# Swapping side chains in a nanobody against a HeH/LEM domain

The starting design was a 119-residue nanobody that lay with its CDR3 along a strand of the target, a HeH/LEM domain.

Target sequence: MAILINRTNHAIFFGSTMLVPARPTEVVGKLTDIKKQYPGIASAMTNGLIESVTAKAAAEALSELASKTLEEIQAYAKEKGIDLTGKTTKEEMLAAVSGV

Starting nanobody: QVKLQESGGGLVQPGESLTLSCAVSVRGMTVGPMGWYRQAPGKQREMVASITYGGGTEYLDSVKGRFTVSRDNTKNTVKLQMNSLKPEDTAIYYCNALLSKDGISILYWGQGTQVTVSS

In silico complex, binder last:
């Protein structure tokens, strides 16, 4: 298992995988195999667009995302065109902007 | 560096027309599908029209017959011709494009352009 973080403000796709901004995503397979199958992942990592992280770093990234205020989450959703209608908790809104 | 730039929004009367344009500035990536999305206040963003590199199109049902999407692959420009505009079409209109290189794709968005159809 590899854990990847999209460091851009844009969705990144490879195969059937979508990396939403800022959220750690578990990807099946070894990182070396992923880079062989999708050379753009290797280039994206070299250029700082995608980062491979440890489970500890992934937990820290999730904690940082979760520390956003409700106002910050709503502003981010508006900027990205993400609809929060029907979301009643901070946790639900955070999941929606993170693509979970 | 990738840049999407929308233009052509404005204030119009019902029944009038507007043409939106979006130019994609990019080097070293393939410009794949392009599209137009809109978001009215308090509503979810919705797809209005999309167009593939080969010219295949899809439209939101409520705009079929009124809106036409087209693209110029030599200029990497997508256009939305909006005819018979209605107050319900009032929204911020965003273009997007899926850009690809080396097995990955990145979905880029423009900043949006306001279209207002007065009632």
């Amino acid at each position: 298992m590899a854990i990847l973080i999209n460091r851009t403000n844009h969705a990144i796709f490879f195969g059937s995988t979508m990396l939403v901004p800022a959220r750690p995503t578990e990807v099946v397979g070894k990182l070396t195999d992923i880079k062989k199958q999708y050379p753009g992942i290797a280039s994206a990592m070299t250029n700082g667009l995608i980062e491979s992280v440890t489970a500890k770093a992934a937990a820290e990234a999730l904690s940082e995302l979760a520390s956003k205020t409700l106002e910050e989450i709503q502003a981010y959703a508006k900027e990205k065109g993400i609809d929060l209608t029907g979301k009643t908790t901070k946790e639900e809104m955070l999941a929606a902007v993170s693509g979970v | 560096q990738v840049k999407l730039q929308e233009s052509g929004g404005g204030l119009v009367q019902p029944g009038e027309s507007l043409t939106l344009s979006c130019a994609v500035s990019v080097r070293g990536m393939t410009v794949g599908p392009m599209g137009w999305y809109r978001q009215a206040p308090g509503k979810q963003r919705e797809m209005v029209a999309s167009i593939t590199y080969g010219g295949g199109t899809e439209y939101l049902d409520s705009v079929k017959g009124r809106f036409t999407v087209s693209r110029d692959n030599t200029k990497n420009t997508v256009k939305l011709q909006m005819n018979s505009l209605k107050p319900e079409d009032t929204a911020i209109y965003y273009c997007n494009a899926l850009l690809s290189k080396d097995g990955i794709s990145i979905l880029y968005w423009g900043q949006g352009t306001q279209v207002t159809v007065s009632s």

None of these binders was made or assayed, so every structure and binding effect is a prediction. Numbering is sequential along each chain, not an antibody scheme.

The backbones of binder D102, S105 and L107 hydrogen-bonded to those of target G40, F13 and A11, respectively. Binder L98 rested on target F13, D102 on target P39, and I104 on target F14, G40 and I41. Binder I106 met target H10 and I12, and Y108 also touched that histidine.

Each mutant was built on and compared with the best design so far, called the parent. All swaps were in the binder.

## 1. S105->Y and L107->A

The predicted affinity conferred by S105->Y and L107->A trailed the parent's. Both positions kept their backbone bonds, Y105 added packing on target F13, and A107 gained a backbone hydrogen bond to target H10. These contacts did not explain the loss, and the starting design remained the parent.

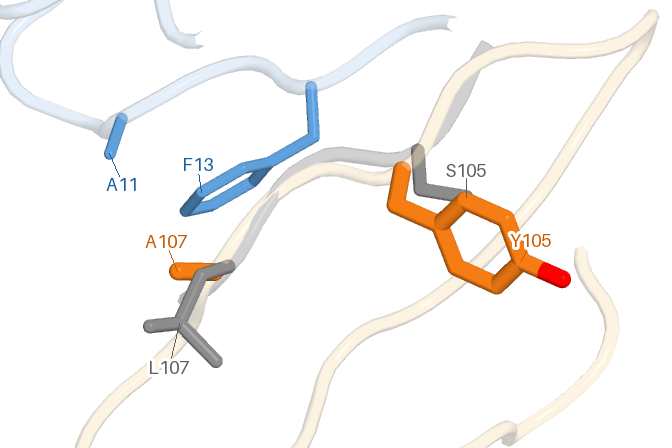
L107->A and S105->Y beside target A11 and F13, with old side chains gray, new ones orange and target residues blue. These views use one predicted model apiece and draw its polar contacts as dashes; the discussion ignores those that don't recur across predictions.

## 2. G103->I and I104->P

For the G103->I, I104->P mutant, modelled affinity declined sharply. It had no reliable pose. G103 had grazed target F13, F14 and Y38, next to I104's hydrophobic contact. Replacing a flexible glycine and adding a rigid proline may have distorted this part of the loop.

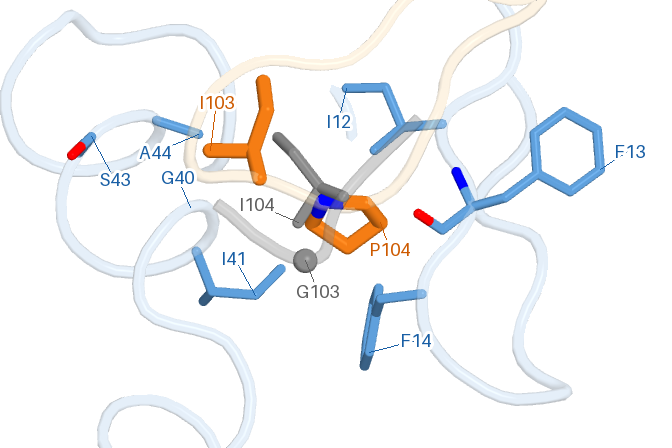
I104->P and G103->I laid onto the parent's pose, near target F13, F14, G40 and I41.

## 3. L98->A, I104->R and Y108->S

The L98->A, I104->R, Y108->S mutant's predicted affinity decreased greatly. Its placement was uncertain. The swaps shortened the side chains that had met target F13 and H10 and put a charge where I104 had touched nonpolar target F14 and I41. Any of these could have hurt.

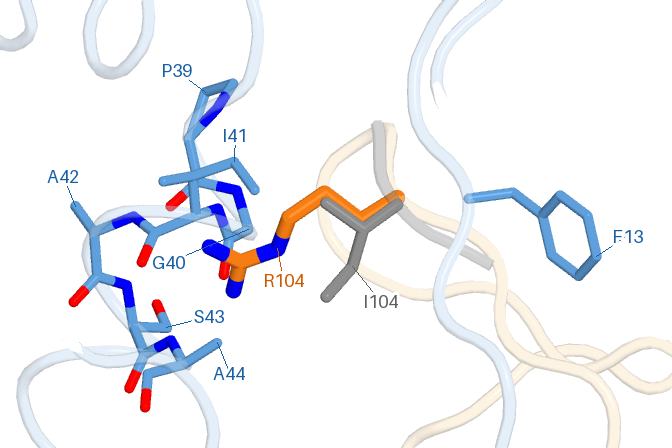
I104->R superimposed on the parent's pose, near target P39, G40 and I41.

## 4. D102->E, G103->W and S105->L

With D102->E, G103->W and S105->L, the binder appeared in the model to bind far less tightly. It found no convincing position. All three side chains grew, in a stretch whose backbone had bonded to target G40 and F13. Crowding was plausible, especially with tryptophan replacing glycine.

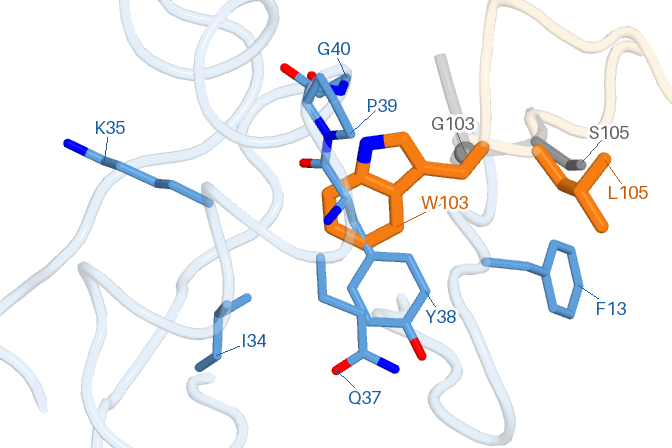
G103->W and S105->L placed on the parent's pose, near target F13, Y38 and P39.

## 5. I106->M and L107->V

The computed outcome of I106->M and L107->V was a large loss of binding. No dependable pose emerged. I106 had packed against target H10 and I12, while L107 had bonded to target A11. Both replacements were hydrophobic, so greasiness alone was evidently not enough here.

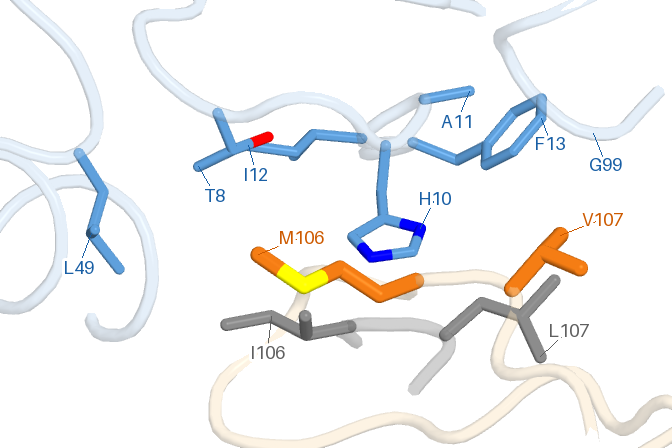
L107->V and I106->M beside target H10, A11, I12 and L49.

## 6. D102->F and S105->L

The predicted affinity conferred by D102->F and S105->L fell far short of the parent's. The model could not place this mutant with confidence. Two small polar residues, whose backbones had bonded to target G40 and F13, became larger and hydrophobic, perhaps hindering that close approach.

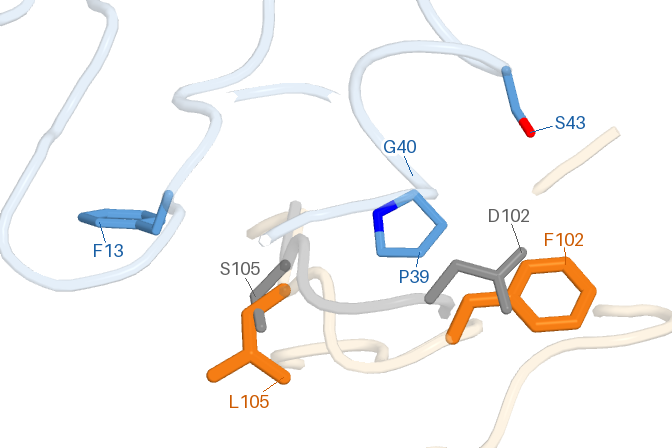
S105->L and D102->F overlaid on the parent's pose, near target F13, P39 and G40.

## 7. L98->F and D102->Y

For the L98->F, D102->Y mutant, expected affinity declined. Its pose was unresolved. Rings replaced the leucine on target F13 and the aspartate at target P39 and G40. Position 102 had now changed in three losing mutants, though never alone.

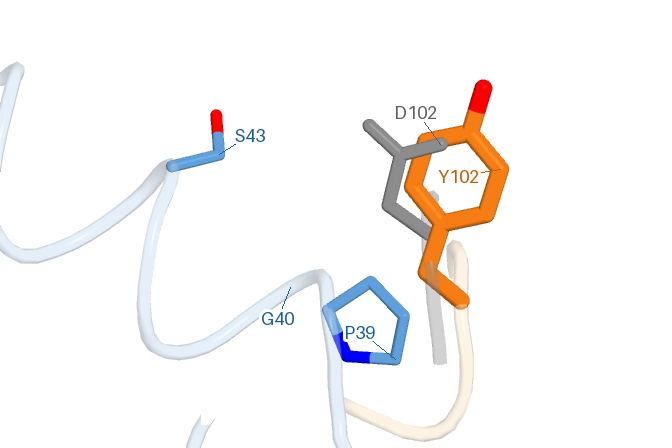
D102->Y near target P39, G40 and S43.

## 8. S105->N and I106->F

The S105->N, I106->F mutant's computed affinity decreased steeply. No trustworthy arrangement was found. Asparagine generally favors strands less than serine does, which might have weakened the pairing with target F13. The effect of a ring replacing I106 against target H10 and I12 could not be separated out.

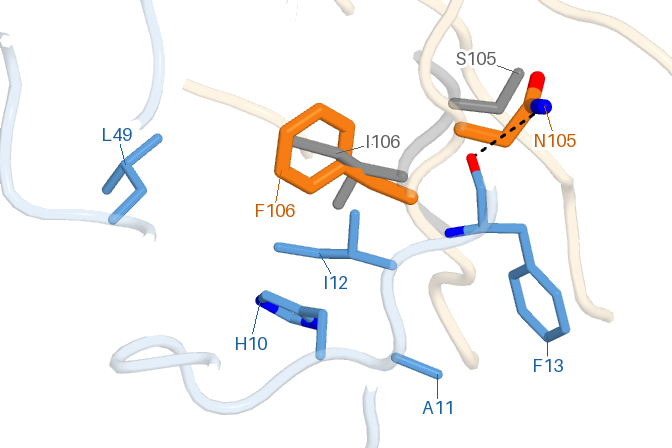
S105->N and I106->F beside target H10, I12, F13 and L49.

## 9. L98->F, D102->E and I104->T

With L98->F, D102->E and I104->T, the binder was predicted to bind much less tightly. Its position was unclear. Threonine kept isoleucine's branching but brought a hydroxyl to nonpolar target F14 and I41, a possible cost. The contacts with target F13 and P39 were also open to disturbance from the other swaps.

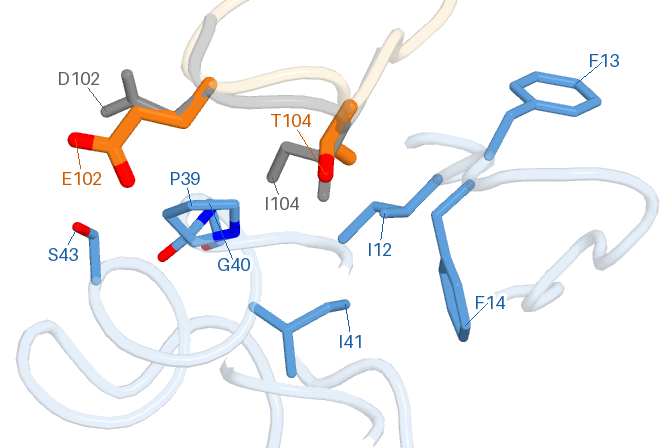
I104->T and D102->E laid onto the parent's pose, near target F14, P39, G40 and I41.

## 10. S105->A, L107->V and Y108->F

The modelled outcome of S105->A, L107->V and Y108->F was a major loss of binding. The complex was poorly defined. The swaps removed two hydroxyls and shortened a leucine along the stretch facing target F13, A11 and H10. The old contacts offered no clear reason for so large a drop.

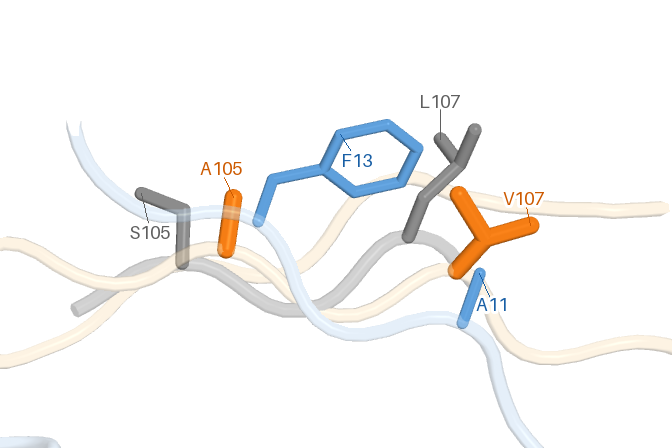
S105->A and L107->V beside target A11 and F13.

## 11. L98->A and Y108->D

The expected affinity conferred by L98->A and Y108->D was below the parent's. Again the pose was unreliable. Both swaps removed bulk that had rested against target rings, F13 and H10, so lost packing was a reasonable guess. The starting design was still the parent.

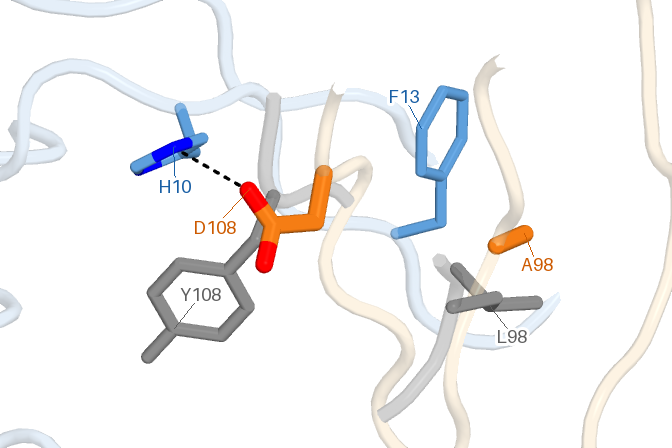
Y108->D and L98->A near target H10 and F13.

## 12. I104->V and I106->Y

For the I104->V, I106->Y mutant, predicted affinity improved. V104 stayed on target G40 and I41 but gave up target F14. Y106 kept target I12 and traded target H10 for L49. Tyrosine's reach across that hydrophobic pair may have helped, though neither swap was tried alone. This mutant became the parent.

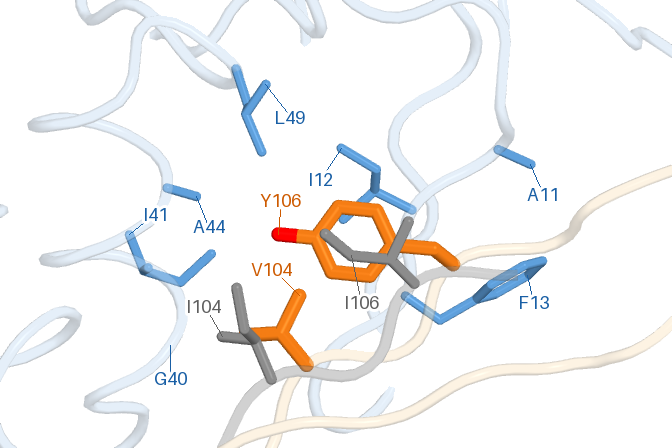
I104->V and I106->Y with target I12, G40, I41 and L49.

## 13. G32->N and L98->F

The G32->N, L98->F mutant's modelled affinity increased. Position 32, in CDR1, had no persistent target contact before or after. F98 packed on target F13 as leucine had, possibly with a better ring-to-ring fit. L98->F had also appeared in losing mutants 7 and 9, so its companions or the background apparently mattered. Both swaps were carried forward.

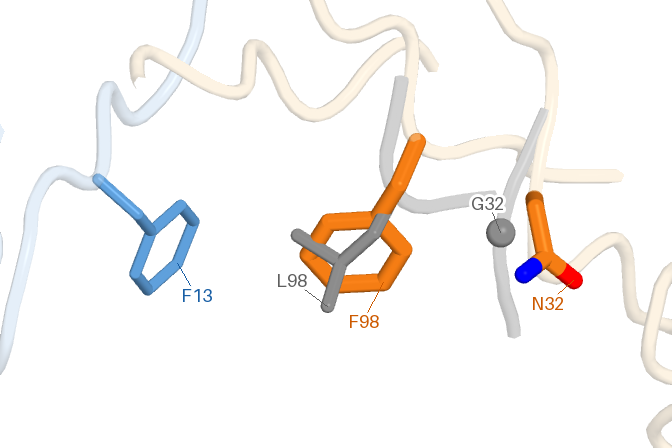
L98->F and G32->N, shown with target F13.

## 14. D102->T and L107->F

With D102->T and L107->F, the binder appeared in the prediction to bind far more weakly. It had no settled pose. In this parent, L107's backbone bonded to target H10 as well as A11, and D102 still held target P39 and G40. A branched residue at 102 or a ring at 107 could have upset those anchors.

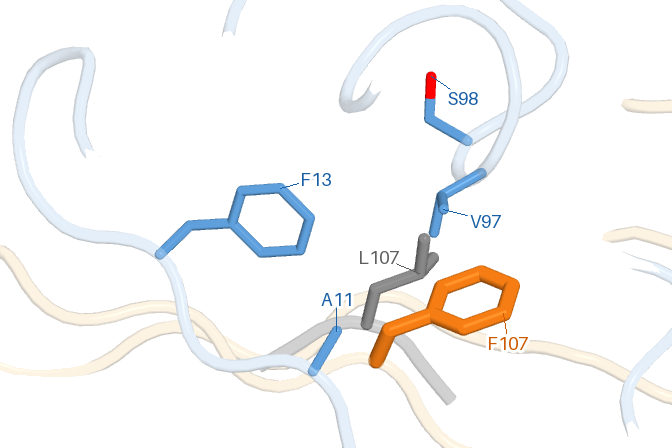
L107->F near target A11 and F13.

## 15. F98->T, D102->Y and Y108->G

The predicted outcome of F98->T, D102->Y and Y108->G was a severe loss of binding. The binder could not be placed reliably. The rings that had met target F13 and H10 were gone, probably at a cost in packing, and the aspartate at target P39 was replaced too.

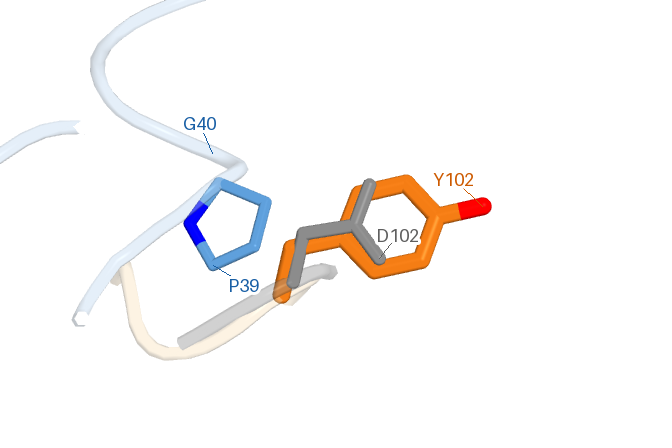
D102->Y beside target P39 and G40.

## 16. V104->W and S105->M

The computed affinity conferred by V104->W and S105->M lagged far behind the parent's. No credible pose resulted. Tryptophan may have been too large for valine's place against target G40 and I41, while methionine enlarged the residue paired with target F13.

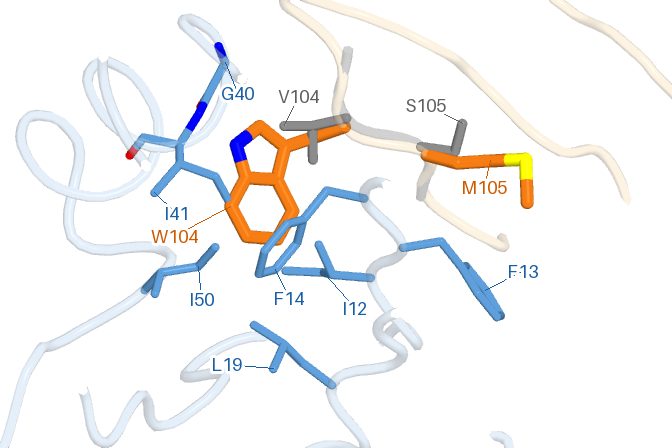
V104->W and S105->M superimposed on the parent's pose, near target F13, F14, G40 and I41.

## 17. M29->Y, T30->I and L107->M

For the M29->Y, T30->I, L107->M mutant, expected affinity improved. Neither CDR1 position made lasting target contact, before or after. M107 kept the backbone bonds to target H10 and A11 and added packing on that alanine. Its flexible, unbranched chain may have fitted better, although indirect help from CDR1 was also possible. All three swaps entered the new parent.

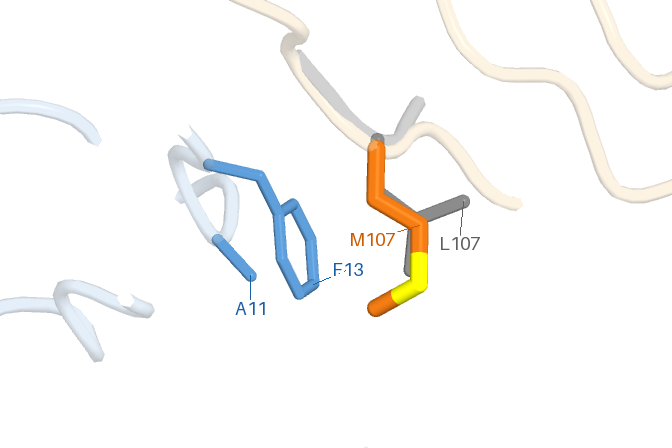
L107->M beside target A11 and F13.

## 18. Y106->F and M107->F

The Y106->F, M107->F mutant's predicted affinity decreased markedly. Its pose was uncertain. One swap removed the hydroxyl from the ring on target I12 and L49, and the other put a rigid ring where methionine had met target A11. Phenylalanine at each position had featured in an earlier loss, so either could have been responsible. The parent was kept.

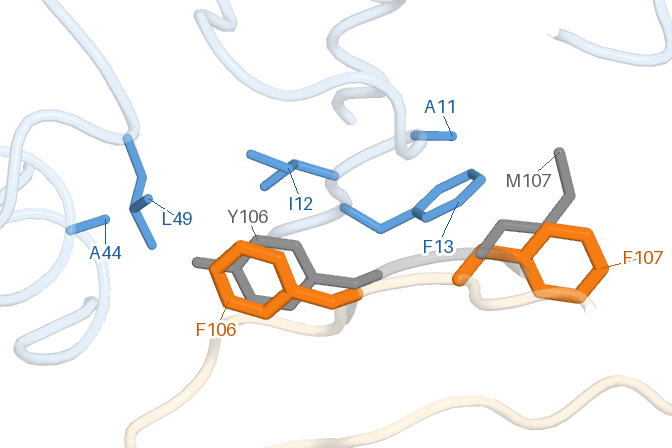
Y106->F and M107->F near target A11, I12 and L49.

## The best design and what the target wanted

Mutant 17 was the best overall, with far stronger predicted binding than the start and a moderately confident interface. It carried M29->Y, T30->I, G32->N, L98->F, I104->V, I106->Y and L107->M. Its unchanged framework residue Q44 also packed on target D83.

Final nanobody: QVKLQESGGGLVQPGESLTLSCAVSVRGYIVNPMGWYRQAPGKQREMVASITYGGGTEYLDSVKGRFTVSRDNTKNTVKLQMNSLKPEDTAIYYCNAFLSKDGVSYMYWGQGTQVTVSS

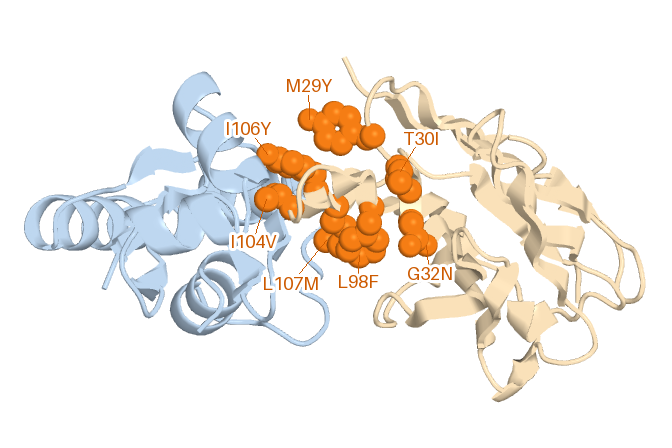
The whole final complex, with the target pale blue, the binder pale orange and side chains that differ from the start as orange spheres.

The predictions favored a CDR3 whose backbone bonded to target G40 at binder position 102, target F13 at 105, and target H10 and A11 at 107. Around that frame, they favored phenylalanine at 98 on target F13, a compact hydrophobic valine at 104 on target G40 and I41, tyrosine at 106 across target I12 and L49, and flexible methionine at 107 on target A11.

They also favored keeping binder D102, G103, S105 and Y108, since every mutant that changed one lost predicted affinity. Choices to avoid included small residues at 98, proline, polar residues or tryptophan at 104, and alanine, valine or phenylalanine at 107. Because swaps always came in groups, these preferences were inferences about combinations rather than verdicts on single residues.